An arginine on a strand of the urease accessory protein UreE offers a binder several things at once: a charged tip, a long stem to pack against, and backbone groups for hydrogen bonds. Here a helical minibinder of 67 residues is fitted around it. Every structure and every verdict on binding below comes from computation, not experiment.

The target sequence is: MFRVISRSDHHHGEIDDAIVLPYEMRQRGRFRVSSKTGLDVGVFLPRGDVLKNGDCLFTECGKVFRVEAQEEEVVTAEAKDWLTFAKACYHMGNRHVPMEIGERWLRFQPDHVLQEMVELFGLECQQHQAMFNPESGAYHGGGHSHGHSHDEHHHSHGEHSH

The starting binder is: NKEIKRALEILFEILVILQDMHDEAKRRGDEKLAKFLRNIMFIIDDIMDILEELKKALEEEEEKKSQ

Folding the sequences together gives this model.
């Protein structure tokens, strides 16, 4: 089993293989998976930022795996105007549910309660296959990626604008 | 620390078992069980983070004693 022990969003060297992961697995710091070519990979990362499409994972032995976001079942809800969209974003944000946000559309994992709710707000839903890249929480330490969650100066909750 | 390393190995094996159970639940459409298993796996991840922090703290105390 290849043991992944670090990650980076920058890598200029060779990529040996890839791991294809849905959003639910990309949220986890520790898991076991087969690579695209069938290598046995154990990931041993601290629970932190969601693994993103294109992230590089480094093993103890020097192999490098690229993360590929899997296409998965999602619901995209479109609003007819910006006020409708803004109201939906506000109410859905209060539910603490992962949401991908685009230009007058919301995307979420299939859930009948969420679909009914956004339809009550006047959005139209379509279920389809796509990558799912929900918004990072606003409490994520100021928009810098890796390493900041362990810094005492960066881990102040709620001090995003200062 | 040998005991913390062993605990982390055991917890990882438990995560692999839970992942297999989760994947089976998803295949048969049991979304309630799948969600429950995901929540357990997240809790175990958090426990393992805390154990890694404890391991670091003990290693730092050992370094202080040797100085």
């Amino acid at each position: 089993m290849f043991r992944v022990i670090s990650r980076s969003d920058h890598h200029h060297g060779e990529i040996d293989d890839a791991i294809v992961l849905p959003y639910e697995m990309r949220q986890r710091g520790r898991f076991r998976v087969s690579s695209k070519t069938g290598l046995d990979v154990g990931v041993f990362l601290p629970r932190g930022d969601v693994l993103k499409n294109g992230d590089c994972l480094f093993t103890e032995c020097g192999k490098v795996f690229r993360v590929e976001a899997q296409e998965e079942e999602v619901v995209t809800a479109e609003a007819k105007d910006w006020l409708t969209f803004a109201k939906a974003c506000y109410h859905m944000g209060n539910r603490h549910v992962p949401m991908e946000i685009g230009e007058r559309w919301l995307r979420f994992q299939p859930d009948h309660v969420l679909q009914e709710m956004v339809e009550l707000f006047g959005l139209e839903c379509q279920q389809h296959q796509a990558m799912f890249n929900p918004e990072s929480g606003a409490y994520h330490g100021g928009g810098h990626s890796h390493g900041h969650s362990h810094d005492e100066h960066h881990h102040s909750h709620g001090e995003h604008s200062h | 620390n040998k005991e913390i390393k062993r605990a982390l190995e055991i917890l990882f094996e438990i995560l692999v078992i839970l992942q297999d159970m989760h994947d089976e639940a998803k295949r048969r459409g049991d979304e309630k069980l799948a969600k429950f298993l995901r929540n357990i796996m997240f809790i175990i991840d958090d426990i393992m983070d805390i154990l890694e922090e404890l391991k670091k703290a003990l290693e730092e105390e050992e370094e202080k004693k040797s100085q």

That arginine is the target's Arg30. From the binder's first helix, Phe12 rests against it and the target's Met1, Phe31 and Phe44. From the second, Asp45 and Asp49 form salt bridges with it. Each round makes a few swaps in the template, the best design so far, and is judged against it.

What does V16Q/D45K do to the starting design? Computed binding goes down sharply, and the variant cannot be placed reliably. The binder's Val16 had leaned on the target's Arg32, while its Asp45 paired with the target's Arg30. A lysine among arginines probably meets repulsion, though the glutamine may contribute too.

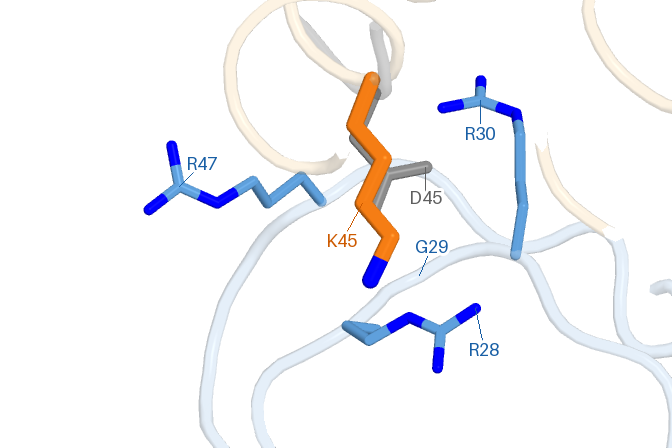
D45K laid onto the earlier pose near the target's Arg28, Gly29, Arg30 and Arg47, with the old side chain gray, the new one orange and target residues blue. Each close-up shows one of several predicted models, with close polar atoms joined by dashes; a bond that most other predictions lack is treated as absent in the text.

How does A7I/H22N/M41L fare? It is predicted to bind better and becomes the template. None of the new side chains holds a steady contact, although the binder's old Met41 lay against the target's Arg28. The pose shifts, bringing the binder's Leu15 and Gln19 to the target's Arg30 and parting the binder's Arg38 from the target's Glu24. Any benefit seems indirect.

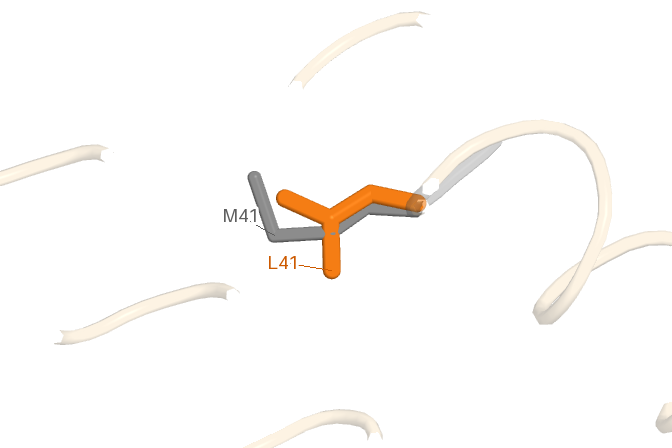
M41L, with the old binder laid onto the new pose and no target residue near enough to draw.

What follows from D23N/K26F/K35R? The swaps are predicted to diminish binding. The binder's Asp23 and Lys26 had formed salt bridges with the target's Arg28 and Glu24 respectively, though each also sat near a like charge. Their replacements make no lasting contact, which may explain the loss. Binder position 35 stays clear of the target.

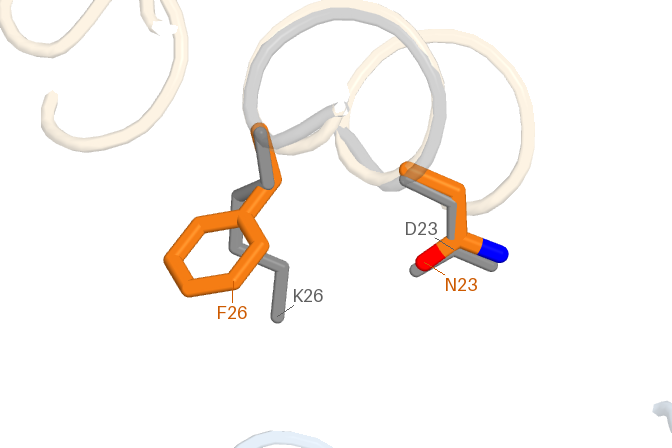
K26F and D23N, with the old binder laid onto the new pose and no target residue in range.

And if the template takes F12I/M48Q? Predicted binding falls steeply, leaving no trustworthy pose. The binder's Phe12 had spread across the target's Met1, Arg30, Phe31, Gly42 and Phe44, and its Met48 lay along the target's Arg30. A smaller branched side chain and a polar amide plausibly cover this surface less well.

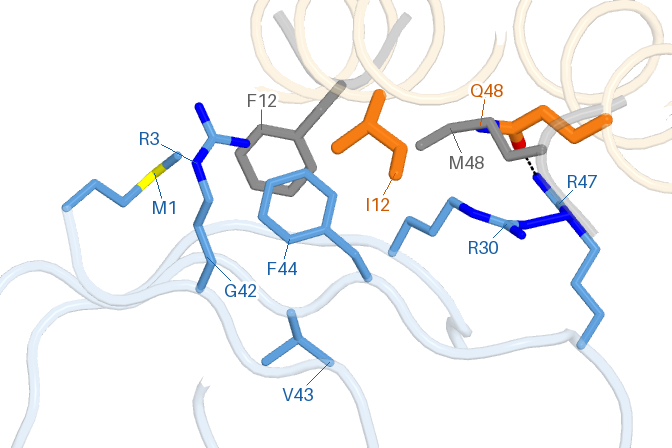
F12I and M48Q beside target residues including Met1, Arg30, Phe44 and Arg47.

What about K26R/E52M? This variant is predicted to bind far more weakly. The binder's Arg26 keeps the lysine's salt bridge to the target's Glu24, and binder position 52 only grazes the target's Arg30 before and after. The pose moves, but the contacts do not explain the drop.

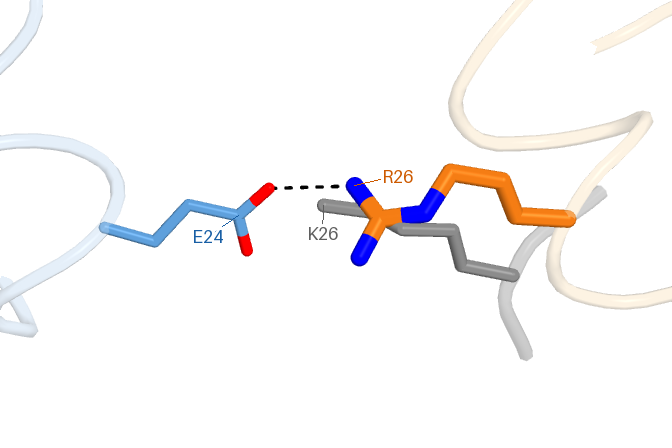
K26R next to the target's Glu24.

Where does L33A/K65S leave the design? Computed binding is about level, so the template stays. Neither binder position has a steady hold on the target with either side chain, which fits the lack of change.

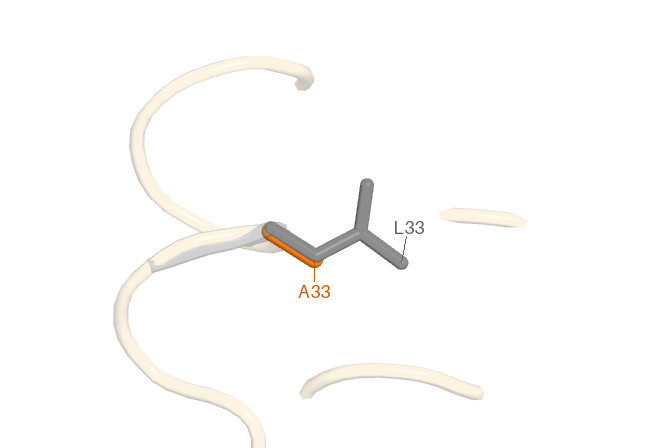
L33A, with the old binder laid onto the new pose and no target residue nearby.

What comes of L15V/K35V? Computed binding goes up, and both swaps are carried forward. The binder's Val15 only brushes the target's Arg30, where leucine had packed, and its Val35 makes no steady contact. In the shifted pose, the binder's Gln19 hydrogen-bonds to the target's Arg28 and Arg32 backbone, and its Asn22 to the target's Glu24. That reseating may be what helps.

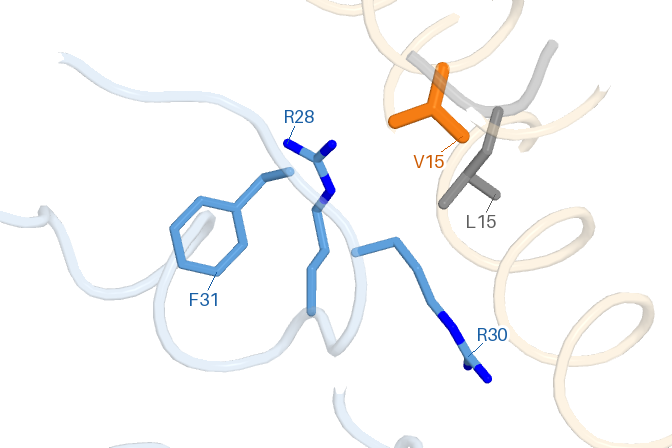
L15V beside the target's Arg28, Arg30 and Phe31.

How does the design respond to F12Y/Q19M/M48L? It is predicted to bind much worse, with no dependable pose. Methionine cannot reproduce the side-chain hydrogen bonds of the binder's Gln19, and the other swaps alter both Phe12 and Met48, which pack against the target's Arg30. Any of them could be responsible.

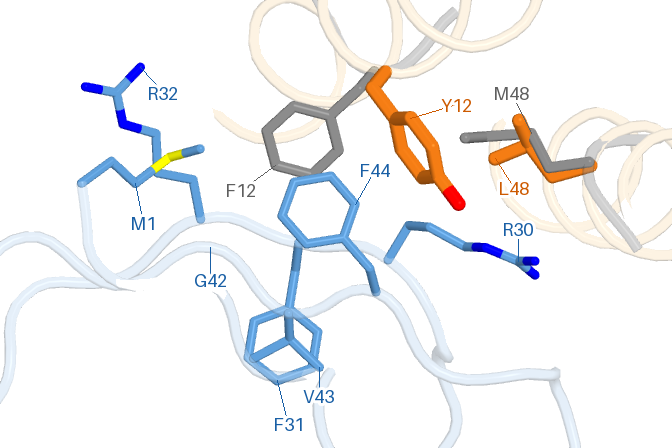
F12Y and M48L laid onto the earlier pose, near target residues including Arg30, Phe31 and Phe44.

What happens with K5E/D23M/K26M? The set is predicted to boost binding and gives the new template. The binder's Asp23 had by now no steady partner, whereas Met23 lies against the target's Glu24 and Met25. The binder's Met26 trades a salt bridge with the target's Glu24 for packing, while its Glu5 stays off the interface. Flexible nonpolar chains seem to suit this target helix, and the pose shift also settles the binder's Val15 on the target's Arg30.

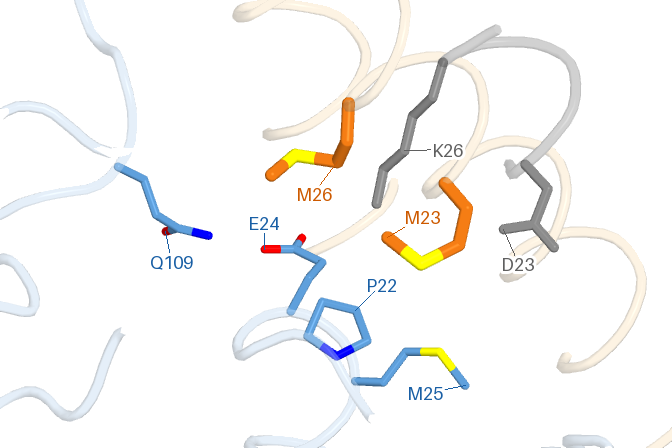
D23M and K26M near the target's Pro22, Glu24, Met25 and Gln109.

What is the effect of M48Y/D49Q? The variant is predicted to bind more weakly. The binder's Tyr48 reaches the target's Phe44 as well as Arg30. Its Gln49, however, offers the target's Arg30 a hydrogen bond in place of a salt bridge, and lets go of the target's Arg47 backbone. The binder's Glu52 picks up a bridge to that Arg30, apparently without making up the difference.

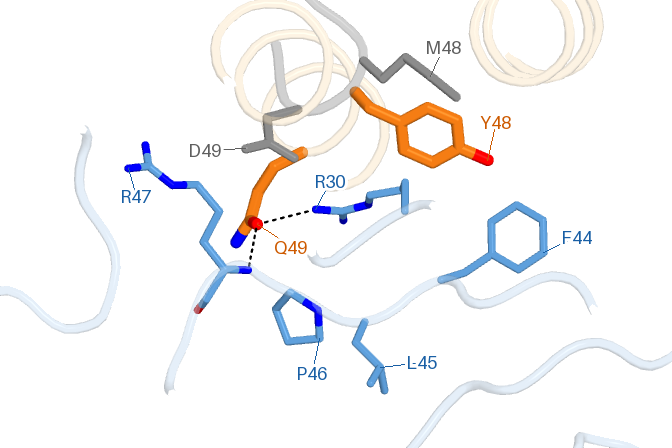
D49Q and M48Y beside target residues including Arg30, Phe44, Pro46 and Arg47.

Where does E31F/L41A/F42M lead? Computed binding goes down a long way. The binder's Glu31 had hydrogen-bonded to the target's His112, despite the like charge of neighboring Asp111, and phenylalanine finds no steady partner. The binder's Leu41 and Phe42 both packed against the target's Arg28 in the template, a hold that alanine and methionine largely give up. Both losses probably matter.

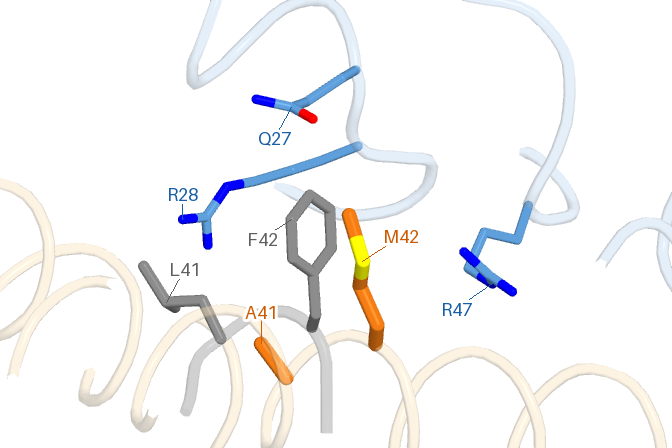
F42M and L41A near the target's Gln27, Arg28 and Arg47.

How about F12Y/F42V? The pair is predicted to diminish binding greatly. The binder's Tyr12 hydrogen-bonds to the backbone of the target's Phe31 and Val43, but no longer packs on the target's Met1, Phe31 or Arg32. The binder's Val42 scarcely reaches the target's Gln27, Arg28 and Arg47. The new bonds seem a poor exchange for so much packing.

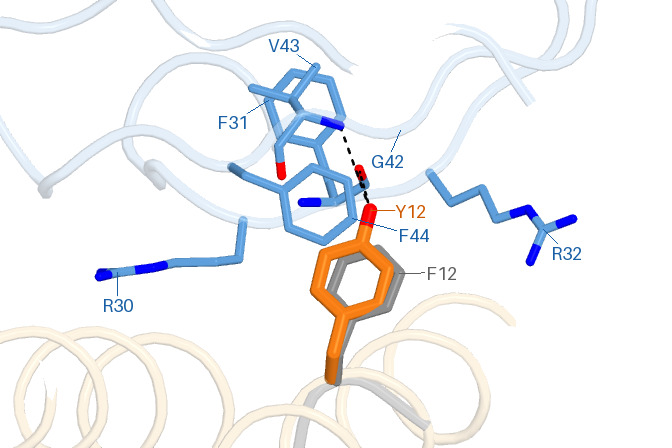
F12Y, with the old binder laid onto the new pose, near target residues including Arg30, Phe31 and Val43.

What does F12D/V16D/Q19V bring? Predicted binding drops heavily, and no reliable pose emerges. Acids might look suited to the target's Arg30 and Arg32, but the binder's Phe12 and Val16 had supplied nonpolar packing there, and burying charge is costly. The binder's Val19 also lacks an amide to bond with the target's Arg32 backbone.

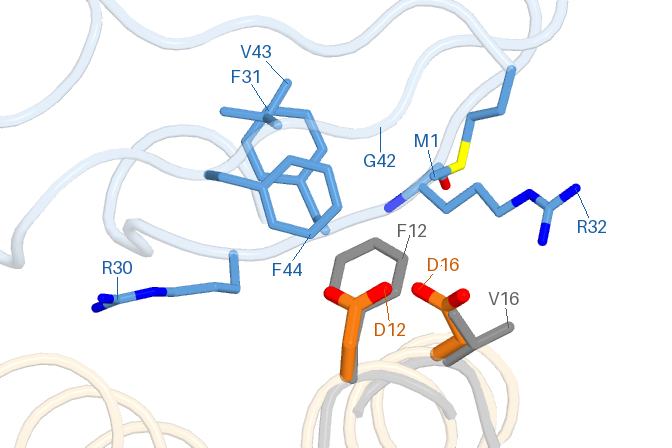
F12D and V16D laid onto the earlier pose, near target residues including Arg30, Arg32 and Phe44.

What do the predictions make of N22R/L41Y/D45Q? They have it binding far worse, despite new contacts. The binder's Arg22 bridges to the target's Glu24 but nears the positive Arg28, and its Tyr41 bonds to the target's Arg30 backbone. The binder's Gln45 still engages that arginine, yet loses the aspartate's charge and its bond to the target's Gly29 backbone. A more positive binder may fit this basic patch poorly.

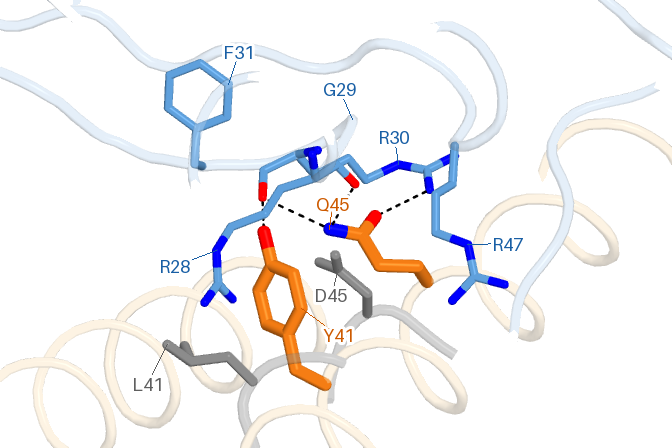
D45Q and L41Y beside target residues including Arg28, Gly29, Arg30 and Arg47.

How does F12Y/F42L/D46E compare? Computed binding goes down. The binder's Tyr12 again trades packing for backbone bonds. Its Leu42 keeps the target's Gln27 and Arg28 but misses Arg47, and its Glu46 loses the aspartate's salt bridge to that same arginine. The setback is smaller than with F12Y/F42V, perhaps because leucine retains more packing than valine.

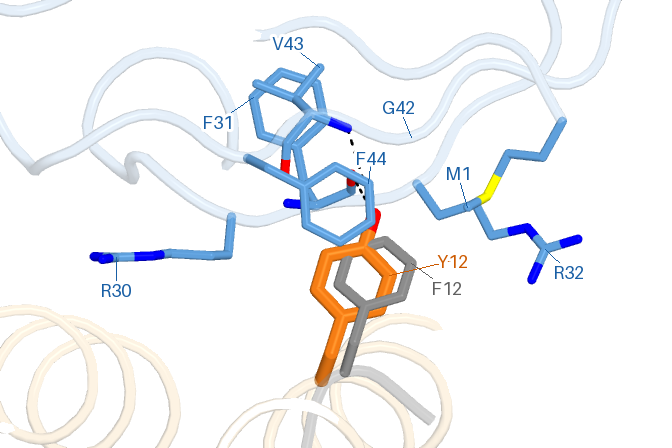
F12Y among target residues including Met1, Arg30, Phe31 and Val43.

What results from R38K/D45L? The variant is predicted to bind much more weakly. The binder's Lys38 keeps the arginine's salt bridge to the target's Glu24 but not its packing. The binder's Leu45 touches the target's Arg28, Arg30 and Arg47, yet the aspartate's hydrogen bonds to the target's Gly29 and Arg30 are gone and the pose shifts. Nonpolar contact seems an inadequate substitute here.

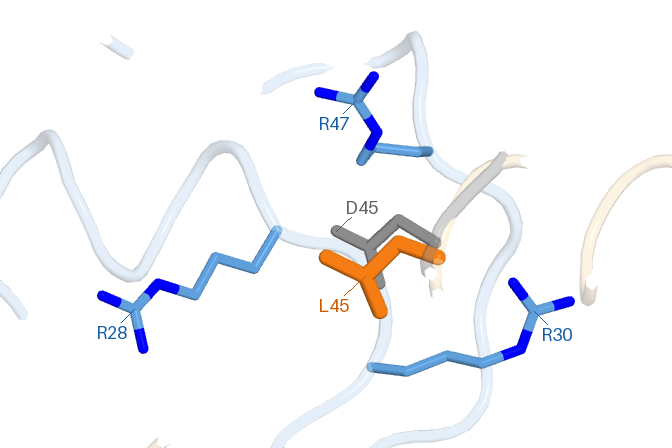
D45L, with the old binder laid onto the new pose, near the target's Arg28, Arg30 and Arg47.

What does the template become with M23F/F42W/M48L? Its computed binding is far poorer. The binder's Phe23 keeps the target's Met25 but loses Glu24. Its Trp42 gains a backbone hydrogen bond to the target's Arg47 but leaves Arg28, while its Leu48 still lies on the target's Arg30. The bulkier rings may disturb the fit, since the binder's Val15 and Gln19 lose packing too.

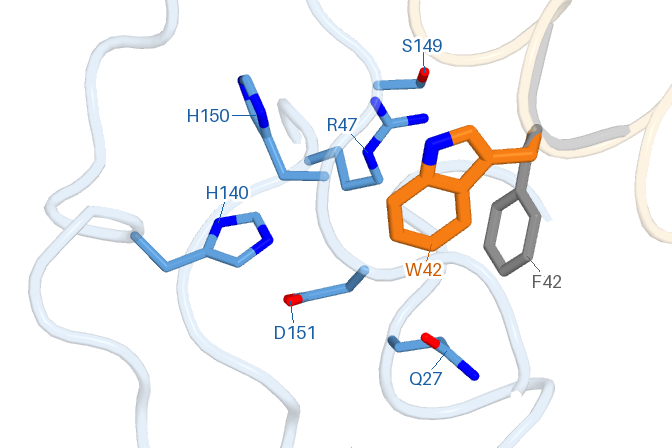
F42W, with the old binder laid onto the new pose, near target residues including Gln27 and Arg47.

What if the swaps are V15L/N22H/M23D? Computed binding goes down markedly. All are returns to starting residues. The binder's Leu15 packs on the target's Arg30 as valine did, but its His22 loses asparagine's hydrogen bond to the target's Glu24, and its Asp23 abandons the target's Glu24 and Met25. The binder's Met26 also comes away, suggesting that the hold on the target's helix is what suffers.

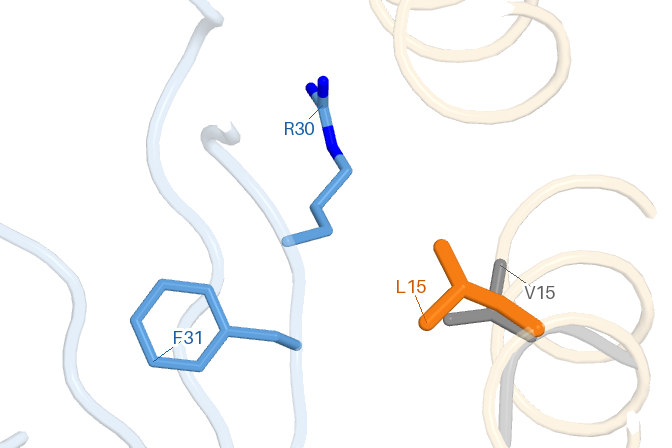
V15L, with the old binder laid onto the new pose, beside the target's Arg30 and Phe31.

How does F12L/R38M/F42A turn out? It is predicted to bind far worse. The binder's Leu12 keeps much of the ring's packing as the pose shifts. Its Met38, however, loses the target's Glu24, and its Ala42 makes only a backbone hydrogen bond to the target's Arg47. The lost salt bridge and the missing ring at binder position 42 are plausible causes.

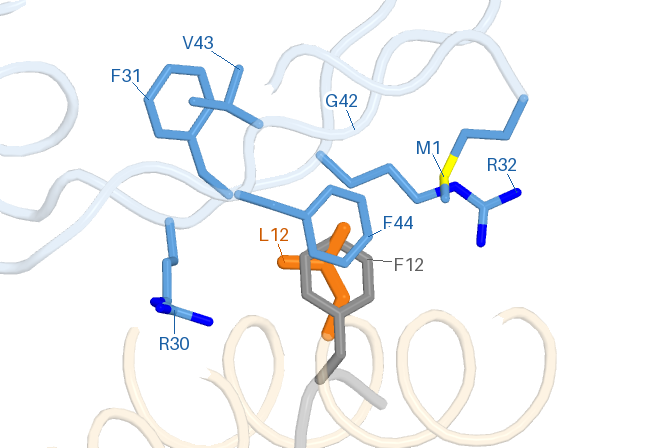
F12L among target residues including Met1, Arg30, Phe31 and Phe44.

The best design overall is the template that combines A7I/H22N/M41L, L15V/K35V and K5E/D23M/K26M. It is predicted to bind far more tightly than the start, with a confidently modelled interface.

Its sequence is: NKEIERILEILFEIVVILQDMNMEAMRRGDEKLAVFLRNILFIIDDIMDILEELKKALEEEEEKKSQ

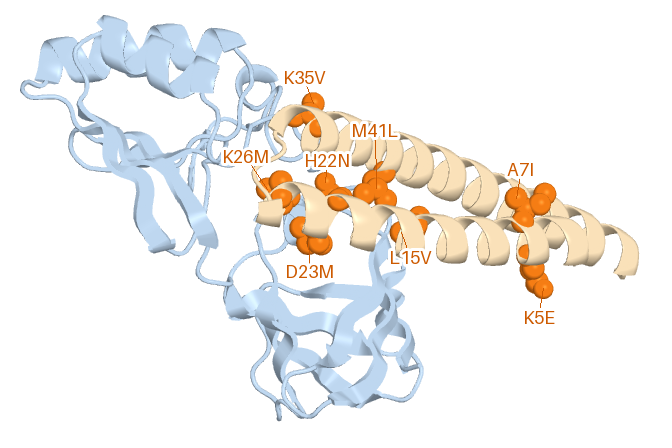
The whole final complex, with the target pale blue, the binder pale orange and side chains that differ from the start as orange spheres.

What, then, does this target want? Since swaps always came in groups, the preferences at single positions are inferences. Around the target's Arg30, the predictions favor nonpolar packing from the binder's Phe12, Val15 and Met48, with Val16 against the neighboring Arg32 and the Gln19 amide bonding to that residue's backbone. They favor aspartates at binder positions 45, 46 and 49 to meet the backbone and charges of the target's Gly29, Arg30 and Arg47, and the binder's Leu41 and Phe42 to cover the target's Arg28.

At the target's Glu24 and Met25, the predictions favor flexible methionines at binder positions 23 and 26, supported by a hydrogen bond from the binder's Asn22 and a salt bridge from its Arg38. The binder's Glu31 adds hydrogen bonds to the target's His112. They argue against replacing the binder's Phe12 or Phe42, giving up its Asp45, Asp46 or Asp49, or putting charge where nonpolar side chains pack. Even against a site this rich in arginine, the modelled binder needs close packing as well as opposite charge.